# Side-chain swaps in a minibinder against a bacterial aldolase

The target was 2,4-dihydroxyhept-2-ene-1,7-dioic acid aldolase from Betaproteobacteria, possibly just one domain of it.

Target sequence: MPVSQYPQHSSVTLPNADKVLYKLSKHFALKVPVEFDDSNSRVQFPAGNCEIQREGDLLRLQCSADSKEKLAQVIRIVDHHLALMARNPELRISWTDA

Starting 68-residue binder: MRLRELKEEGKRLLREVIRRPNLSEEEREIIKFPASFLDGDPEFFTREDIIFFLEMFIRMLKRILANQ

Predicted starting complex, target first:
């Protein structure tokens, strides 16, 4: 059977999103492969992947995995660490199926 | 000082957490990234960032221990 990809995406406007994206990318790069620049980050987790694009203070996030359970794991990791790097432990963002 | 104390407490709590046989795969994945702050001084984070990250990590470890 072909392996299906399950995507979800989100967006959020954050103060200092350039610094948040940099910190998030560097943080994940300590343990997993990351390719990033000032405006883009591509993160390869064991369970799936996440791509992030920045336009000023807006971040657009797209995660995918080959099962819904794995996708939920990726999203929880990204949600947790985004809140951490934004210095806002109350941060909540909404994820939408593609 | 504050940073050293947080690293020492984080290491102690992490040792307790990883001894738990019931630690889920998700829990193992989510703790491995902040554990990186225990062993390094990454120049791309400020001292205040690392203090905040370690405080949040310690709270998470305590929550895991309290629930198991």
């Amino acid at each position: 059977m072909p392996v299906s990809q399950y995507p979800q995406h989100s967006s959020v406007t954050l103060p200092n999103a350039d610094k948040v994206l940099y910190k998030l990318s560097k943080h994940f790069a300590l343990k997993v492969p990351v390719e990033f620049d000032d405006s883009n980050s591509r993160v390869q987790f064991p369970a799936g992947n996440c791509e992030i694009q920045r336009e000023g203070d807006l971040l657009r996030l797209q995660c995918s995995a080959d099962s819904k359970e794995k996708l939920a794991q990726v999203i929880r990791i990204v949600d947790h660490h985004l809140a951490l790097m934004a210095r806002n432990p109350e941060l909540r963002i909404s994820w939408t199926d593609a | 000082m504050r940073l050293r104390e947080l690293k020492e407490e984080g290491k102690r709590l992490l040792r307790e957490v990883i001894r738990r046989p019931n630690l889920s795969e998700e829990e193992r994945e989510i703790i491995k990234f902040p554990a990186s702050f225990l062993d390094g001084d990454p120049e791309f984070f400020t001292r205040e960032d690392i203090i905040f990250f370690l405080e949040m990590f310690i709270r998470m470890l305590k929550r895991i221990l309290a629930n198991q």

The site lay mainly on two helical stretches of the target, Y22 to K31 and Q73 to M85, with nearby strand and loop residues. All structures and binding outcomes here were computed, not measured. Each variant was built on the best design so far, the incumbent, and every swap refers to the binder.

## 1. E29→L + F45→M + M56→N

Benchmarked against the incumbent, this variant ranked about equally for predicted binding. L29, in helix 2, settled against target I77, while N56, in helix 3, kept the contact with target L84. Loop residue M45 held target M85 but let go of K23 and H27. Gains and losses may have cancelled.

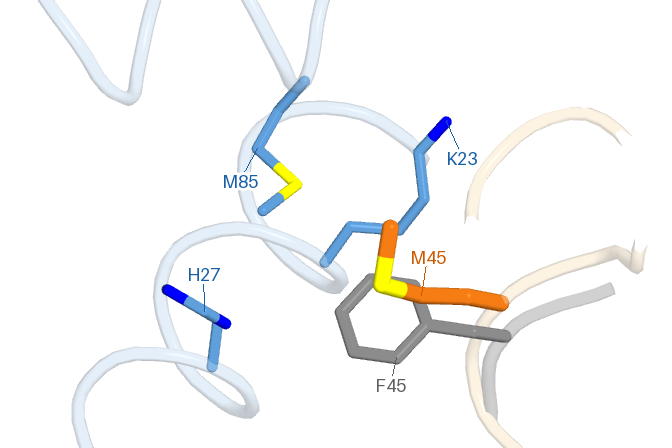
F45→M beside target K23, H27 and M85, with the old side chain gray, the new one orange and target residues blue. Only one of the repeated predictions is pictured each time, with dashes for its possible hydrogen bonds; only those that persist from model to model count as bonds in the text.

## 2. E26→R + F33→L

This pair reduced predicted binding, and no reliable pose emerged. In helix 2, E26 had formed a salt bridge with target R76, and F33 had nestled among target residues including H27, F28 and I77. Charge repulsion or lost packing could each have been responsible.

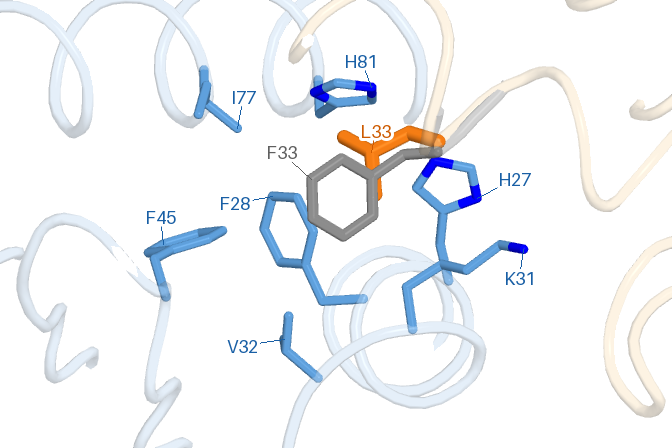
F33→L in an overlay with target H27, F28, K31, V32, F45, I77 and H81.

## 3. I30→D + F45→N

Carrying these swaps, the binder was expected to attach less firmly, and its placement was uncertain. I30, in helix 2, had only grazed the target, whereas binder F45 had covered target K23, H27 and M85. Both positions lost hydrophobic surface, so neither could be singled out.

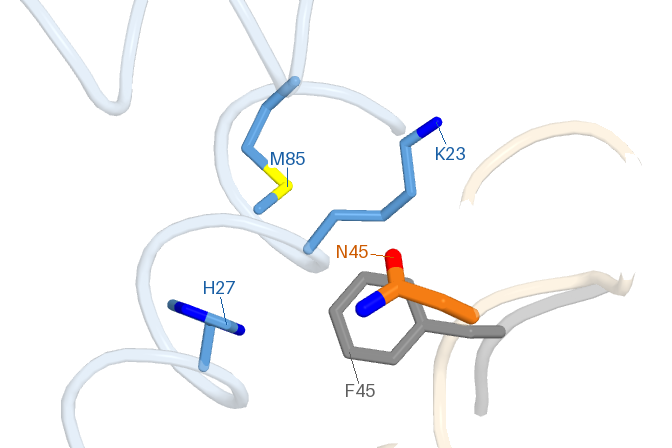
F45→N with target K23, H27 and M85.

## 4. I30→N

The modelled interface was about as good as the incumbent's. N30 rested on target H80, which isoleucine had only brushed, while binder F33 lost target I77. Position 30 apparently tolerated a neutral polar group.

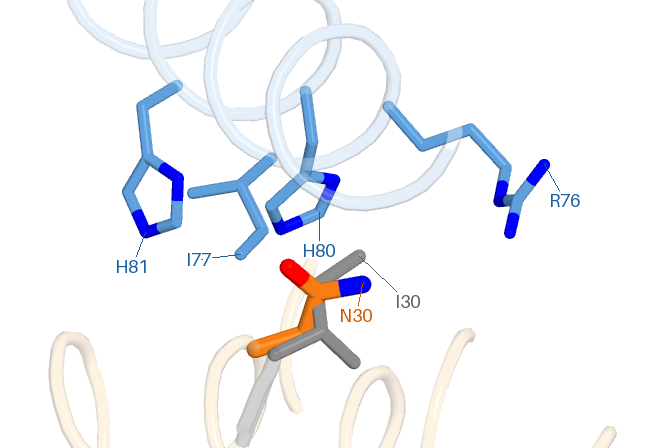
I30→N with target R76, I77, H80 and H81.

## 5. F37→R + F52→E

Against the incumbent, this variant ranked lower for predicted binding and had no dependable pose. F37, in helix 2, had lain against target H27, and F52, in helix 3, against target L84, R87 and P89. Replacing both rings with charges plausibly removed too much nonpolar cover.

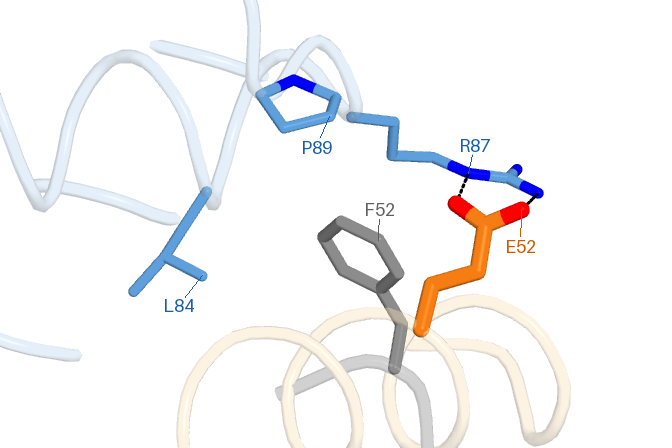
F52→E with target L84, R87 and P89.

## 6. E29→F + F33→I + S36→T

These helix 2 swaps did essentially nothing to predicted binding. The smaller I33 kept only target H27, F28 and K31, but F29 picked up target V32, F45, P46 and I77, perhaps compensating. T36 leaned on target K31, which serine had scarcely reached.

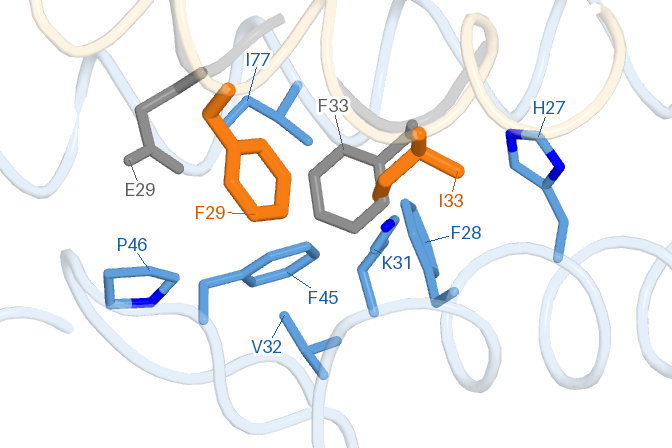
F33→I and E29→F with target H27, F28, K31, V32, F45, P46 and I77.

## 7. F37→T

With T37, the binder was expected to attach about as firmly. Threonine made no lasting contact, but binder F44 took up packing against target H27. The ring at 37 therefore seemed dispensable here.

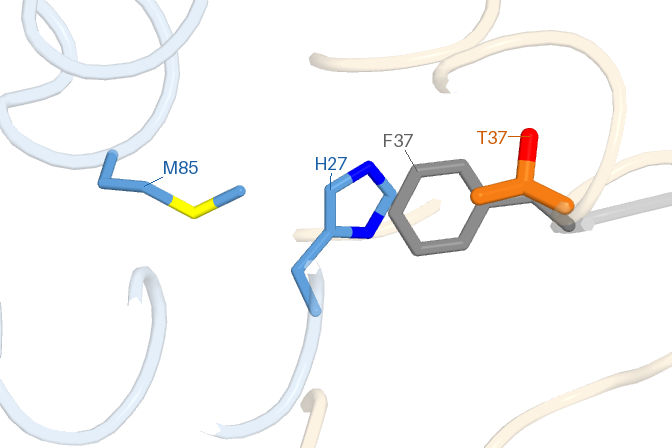
F37→T with target H27 and M85.

## 8. F44→Y + F45→L + F52→Y

The modelled interface was better, and this variant became the incumbent. In the loop, Y44 kept target Y22, K26 and L30 and added H27, while L45 retained only target K23. Y52 held target L84 and R87 but lost P89. Tyrosine's polar tip may suit these partly charged surroundings, though no swap was isolated.

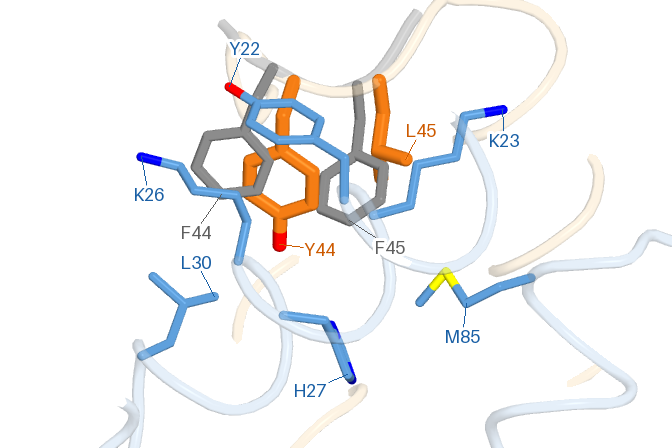
F44→Y and F45→L with target Y22, K23, K26, H27, L30 and M85.

## 9. I30→V + E48→D + M60→R

This variant ranked below the incumbent for predicted binding. V30 lost target H80, and D48, in helix 3, lost the backbone hydrogen bond to target R87. Further along that helix, R60 found no steady partner where methionine had skimmed target H80. Binder E26 and F33 also shed contacts, suggesting a wider shift.

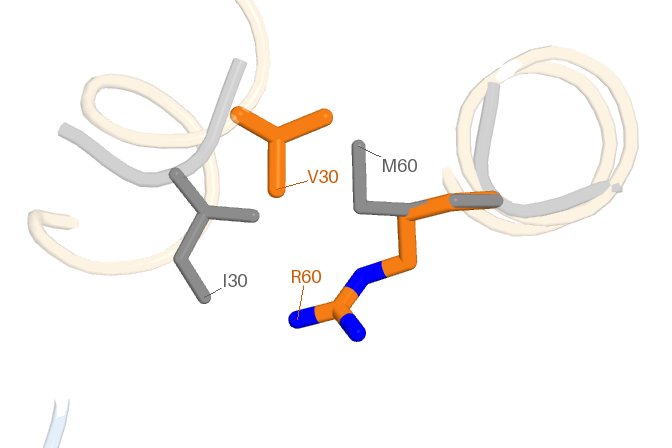
I30→V and M60→R in an overlay, with no target residue near enough to draw.

## 10. S36→T

This swap left predicted binding essentially unchanged. Serine had hardly met target H27 and L30, whereas threonine, with its extra methyl, packed against target L30 and K31. That contact was apparently too little to matter alone.

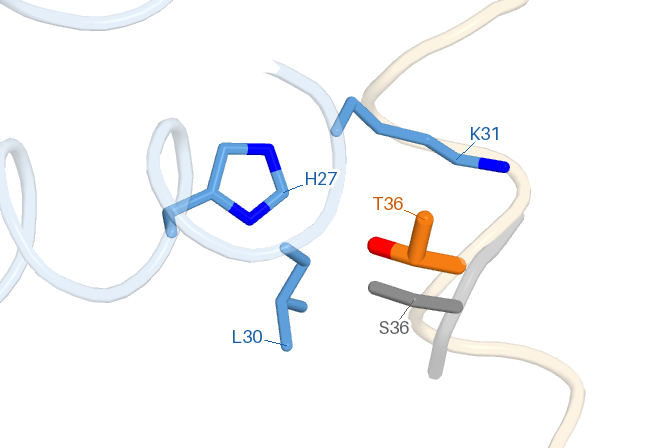
S36→T with target H27, L30 and K31.

## 11. L45→R + D49→N

Carrying this pair, the binder was expected to attach far less firmly, with no trustworthy pose. L45 had rested on target K23, and D49, in helix 3, had made salt bridges to target K23 and R87. Removing an acid while adding a base probably clashed with this positive patch.

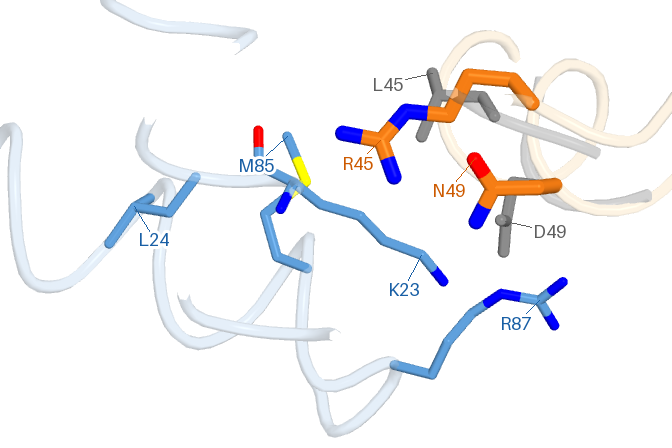
L45→R and D49→N in an overlay with target K23, L24, M85 and R87.

## 12. F33→P

The modelled interface was worse than the incumbent's. Phenylalanine had spanned both target helices, but proline reached only target H80 and H81, and binder I30 lost target H80. Proline offers little reach and lacks a backbone NH, so it may also have distorted helix 2.

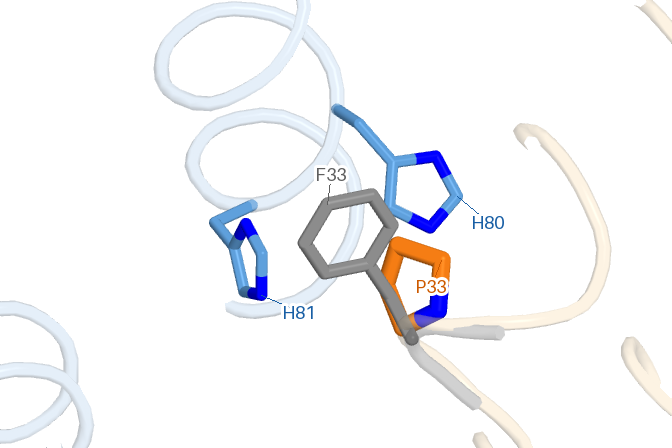
F33→P in an overlay with target H80 and H81.

## 13. E48→Y

Benchmarked against the incumbent, this variant ranked lower for predicted binding, and its pose was unresolved. E48 had hydrogen-bonded to target R87 through the backbone, which does not directly explain a side-chain preference.

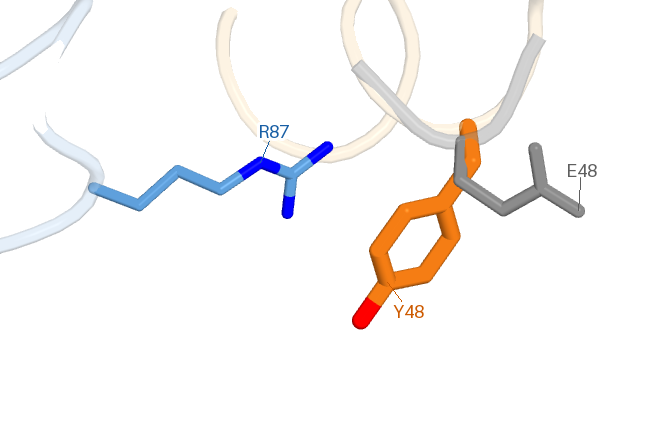
E48→Y with target R87.

## 14. E48→W

This swap reduced predicted binding. W48 made only glancing contact with target R87, and the hydrogen bond was gone. Since the aspartate-containing variant had also lost it, glutamate's length and charge together may have helped position this part of the binder.

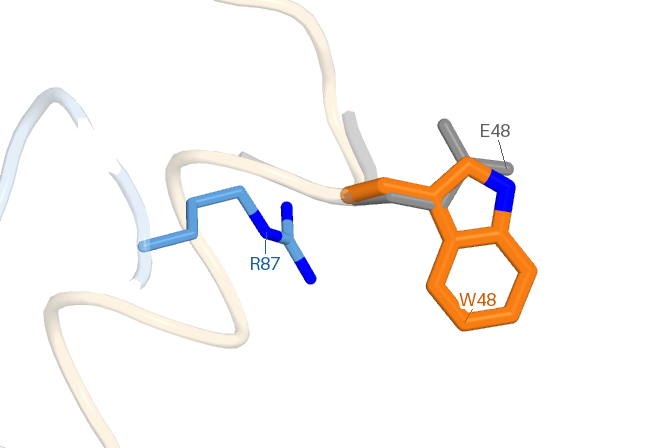
E48→W with target R87.

## 15. K32→Q + Y44→H + M60→L

With these swaps, the binder was expected to attach less firmly. Q32, in helix 2, and L60 stayed as marginal as their predecessors, near target K31 and H80 respectively. H44 kept target Y22 and K26 but lost H27 and L30, and binder F33 also lost target H27. The smaller ring was a plausible but unproven cause.

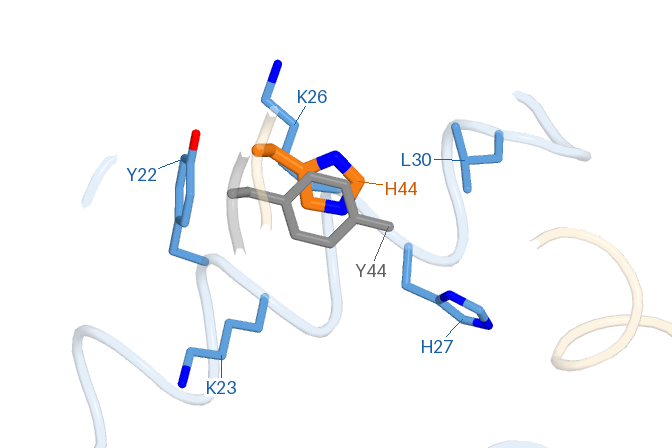
Y44→H with target Y22, K23, K26, H27 and L30.

## 16. P34→D

The modelled interface was far better, making this variant the incumbent. Proline, in helix 2, had merely brushed target H27 and H81. Aspartate hydrogen-bonded to target H27, H80 and H81 and packed against H81, as binder I30 now did too. Its carboxylate seemed well matched to the histidine cluster, linking both target helices, and removing proline may also have steadied helix 2.

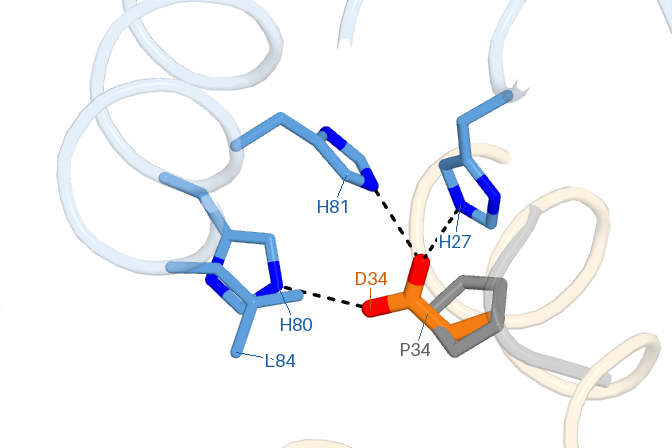
P34→D with target H27, H80, H81 and L84.

## 17. F33→I + S36→T

This variant ranked above the incumbent for predicted binding and replaced it. I33 kept target H27, F28, K31 and H81 while giving up target V32 and F45. T36 gained packing on target L30 and K31, and binder E26 reached target Q73. Both swaps had appeared in neutral variants, so the benefit may have depended on the new background, including D34.

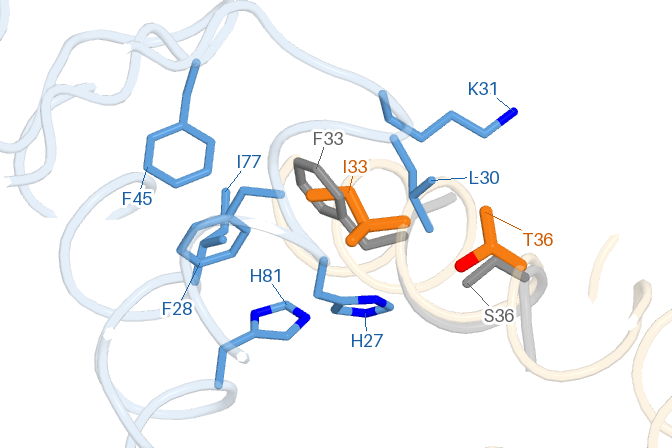
F33→I and S36→T with target H27, F28, L30, K31, F45, I77 and H81.

## The resulting design

The best design overall was variant 17, carrying F33→I + P34→D + S36→T + F44→Y + F45→L + F52→Y. It ranked far above the start for predicted binding, with a confidently modelled interface.

Final sequence: MRLRELKEEGKRLLREVIRRPNLSEEEREIIKIDATFLDGDPEYLTREDIIYFLEMFIRMLKRILANQ

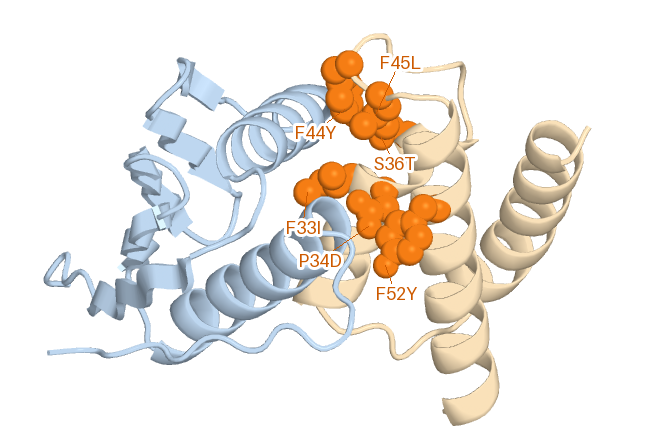
The final complex, with the target pale blue, the binder pale orange and side chains differing from the start as orange spheres.

## What this target wants

Most clearly, the predictions favored aspartate at binder position 34, hydrogen-bonding to target H27, H80 and H81. They also favored keeping the binder's acids: E48 beside target R87 and, on evidence from paired swaps, D49 between target K23 and R87 and E26 opposite target R76.

Around these, the favored binder had isoleucine at 33 against target H27 and F28, threonine at 36 against target L30 and K31, a large aromatic at 44 near target Y22, a nonpolar side chain at 45 on target K23, and an aromatic at 52 beside target R87. Binder F53 and M56 covered target L84. Positions 30 and 37 tolerated asparagine and threonine, respectively.

The predictions disfavored proline at binder positions 33 and 34 and bulky aromatics at 48. Less certainly, they argued against arginine facing the target's basic residues and against replacing several hydrophobic contacts with polar or charged groups at once.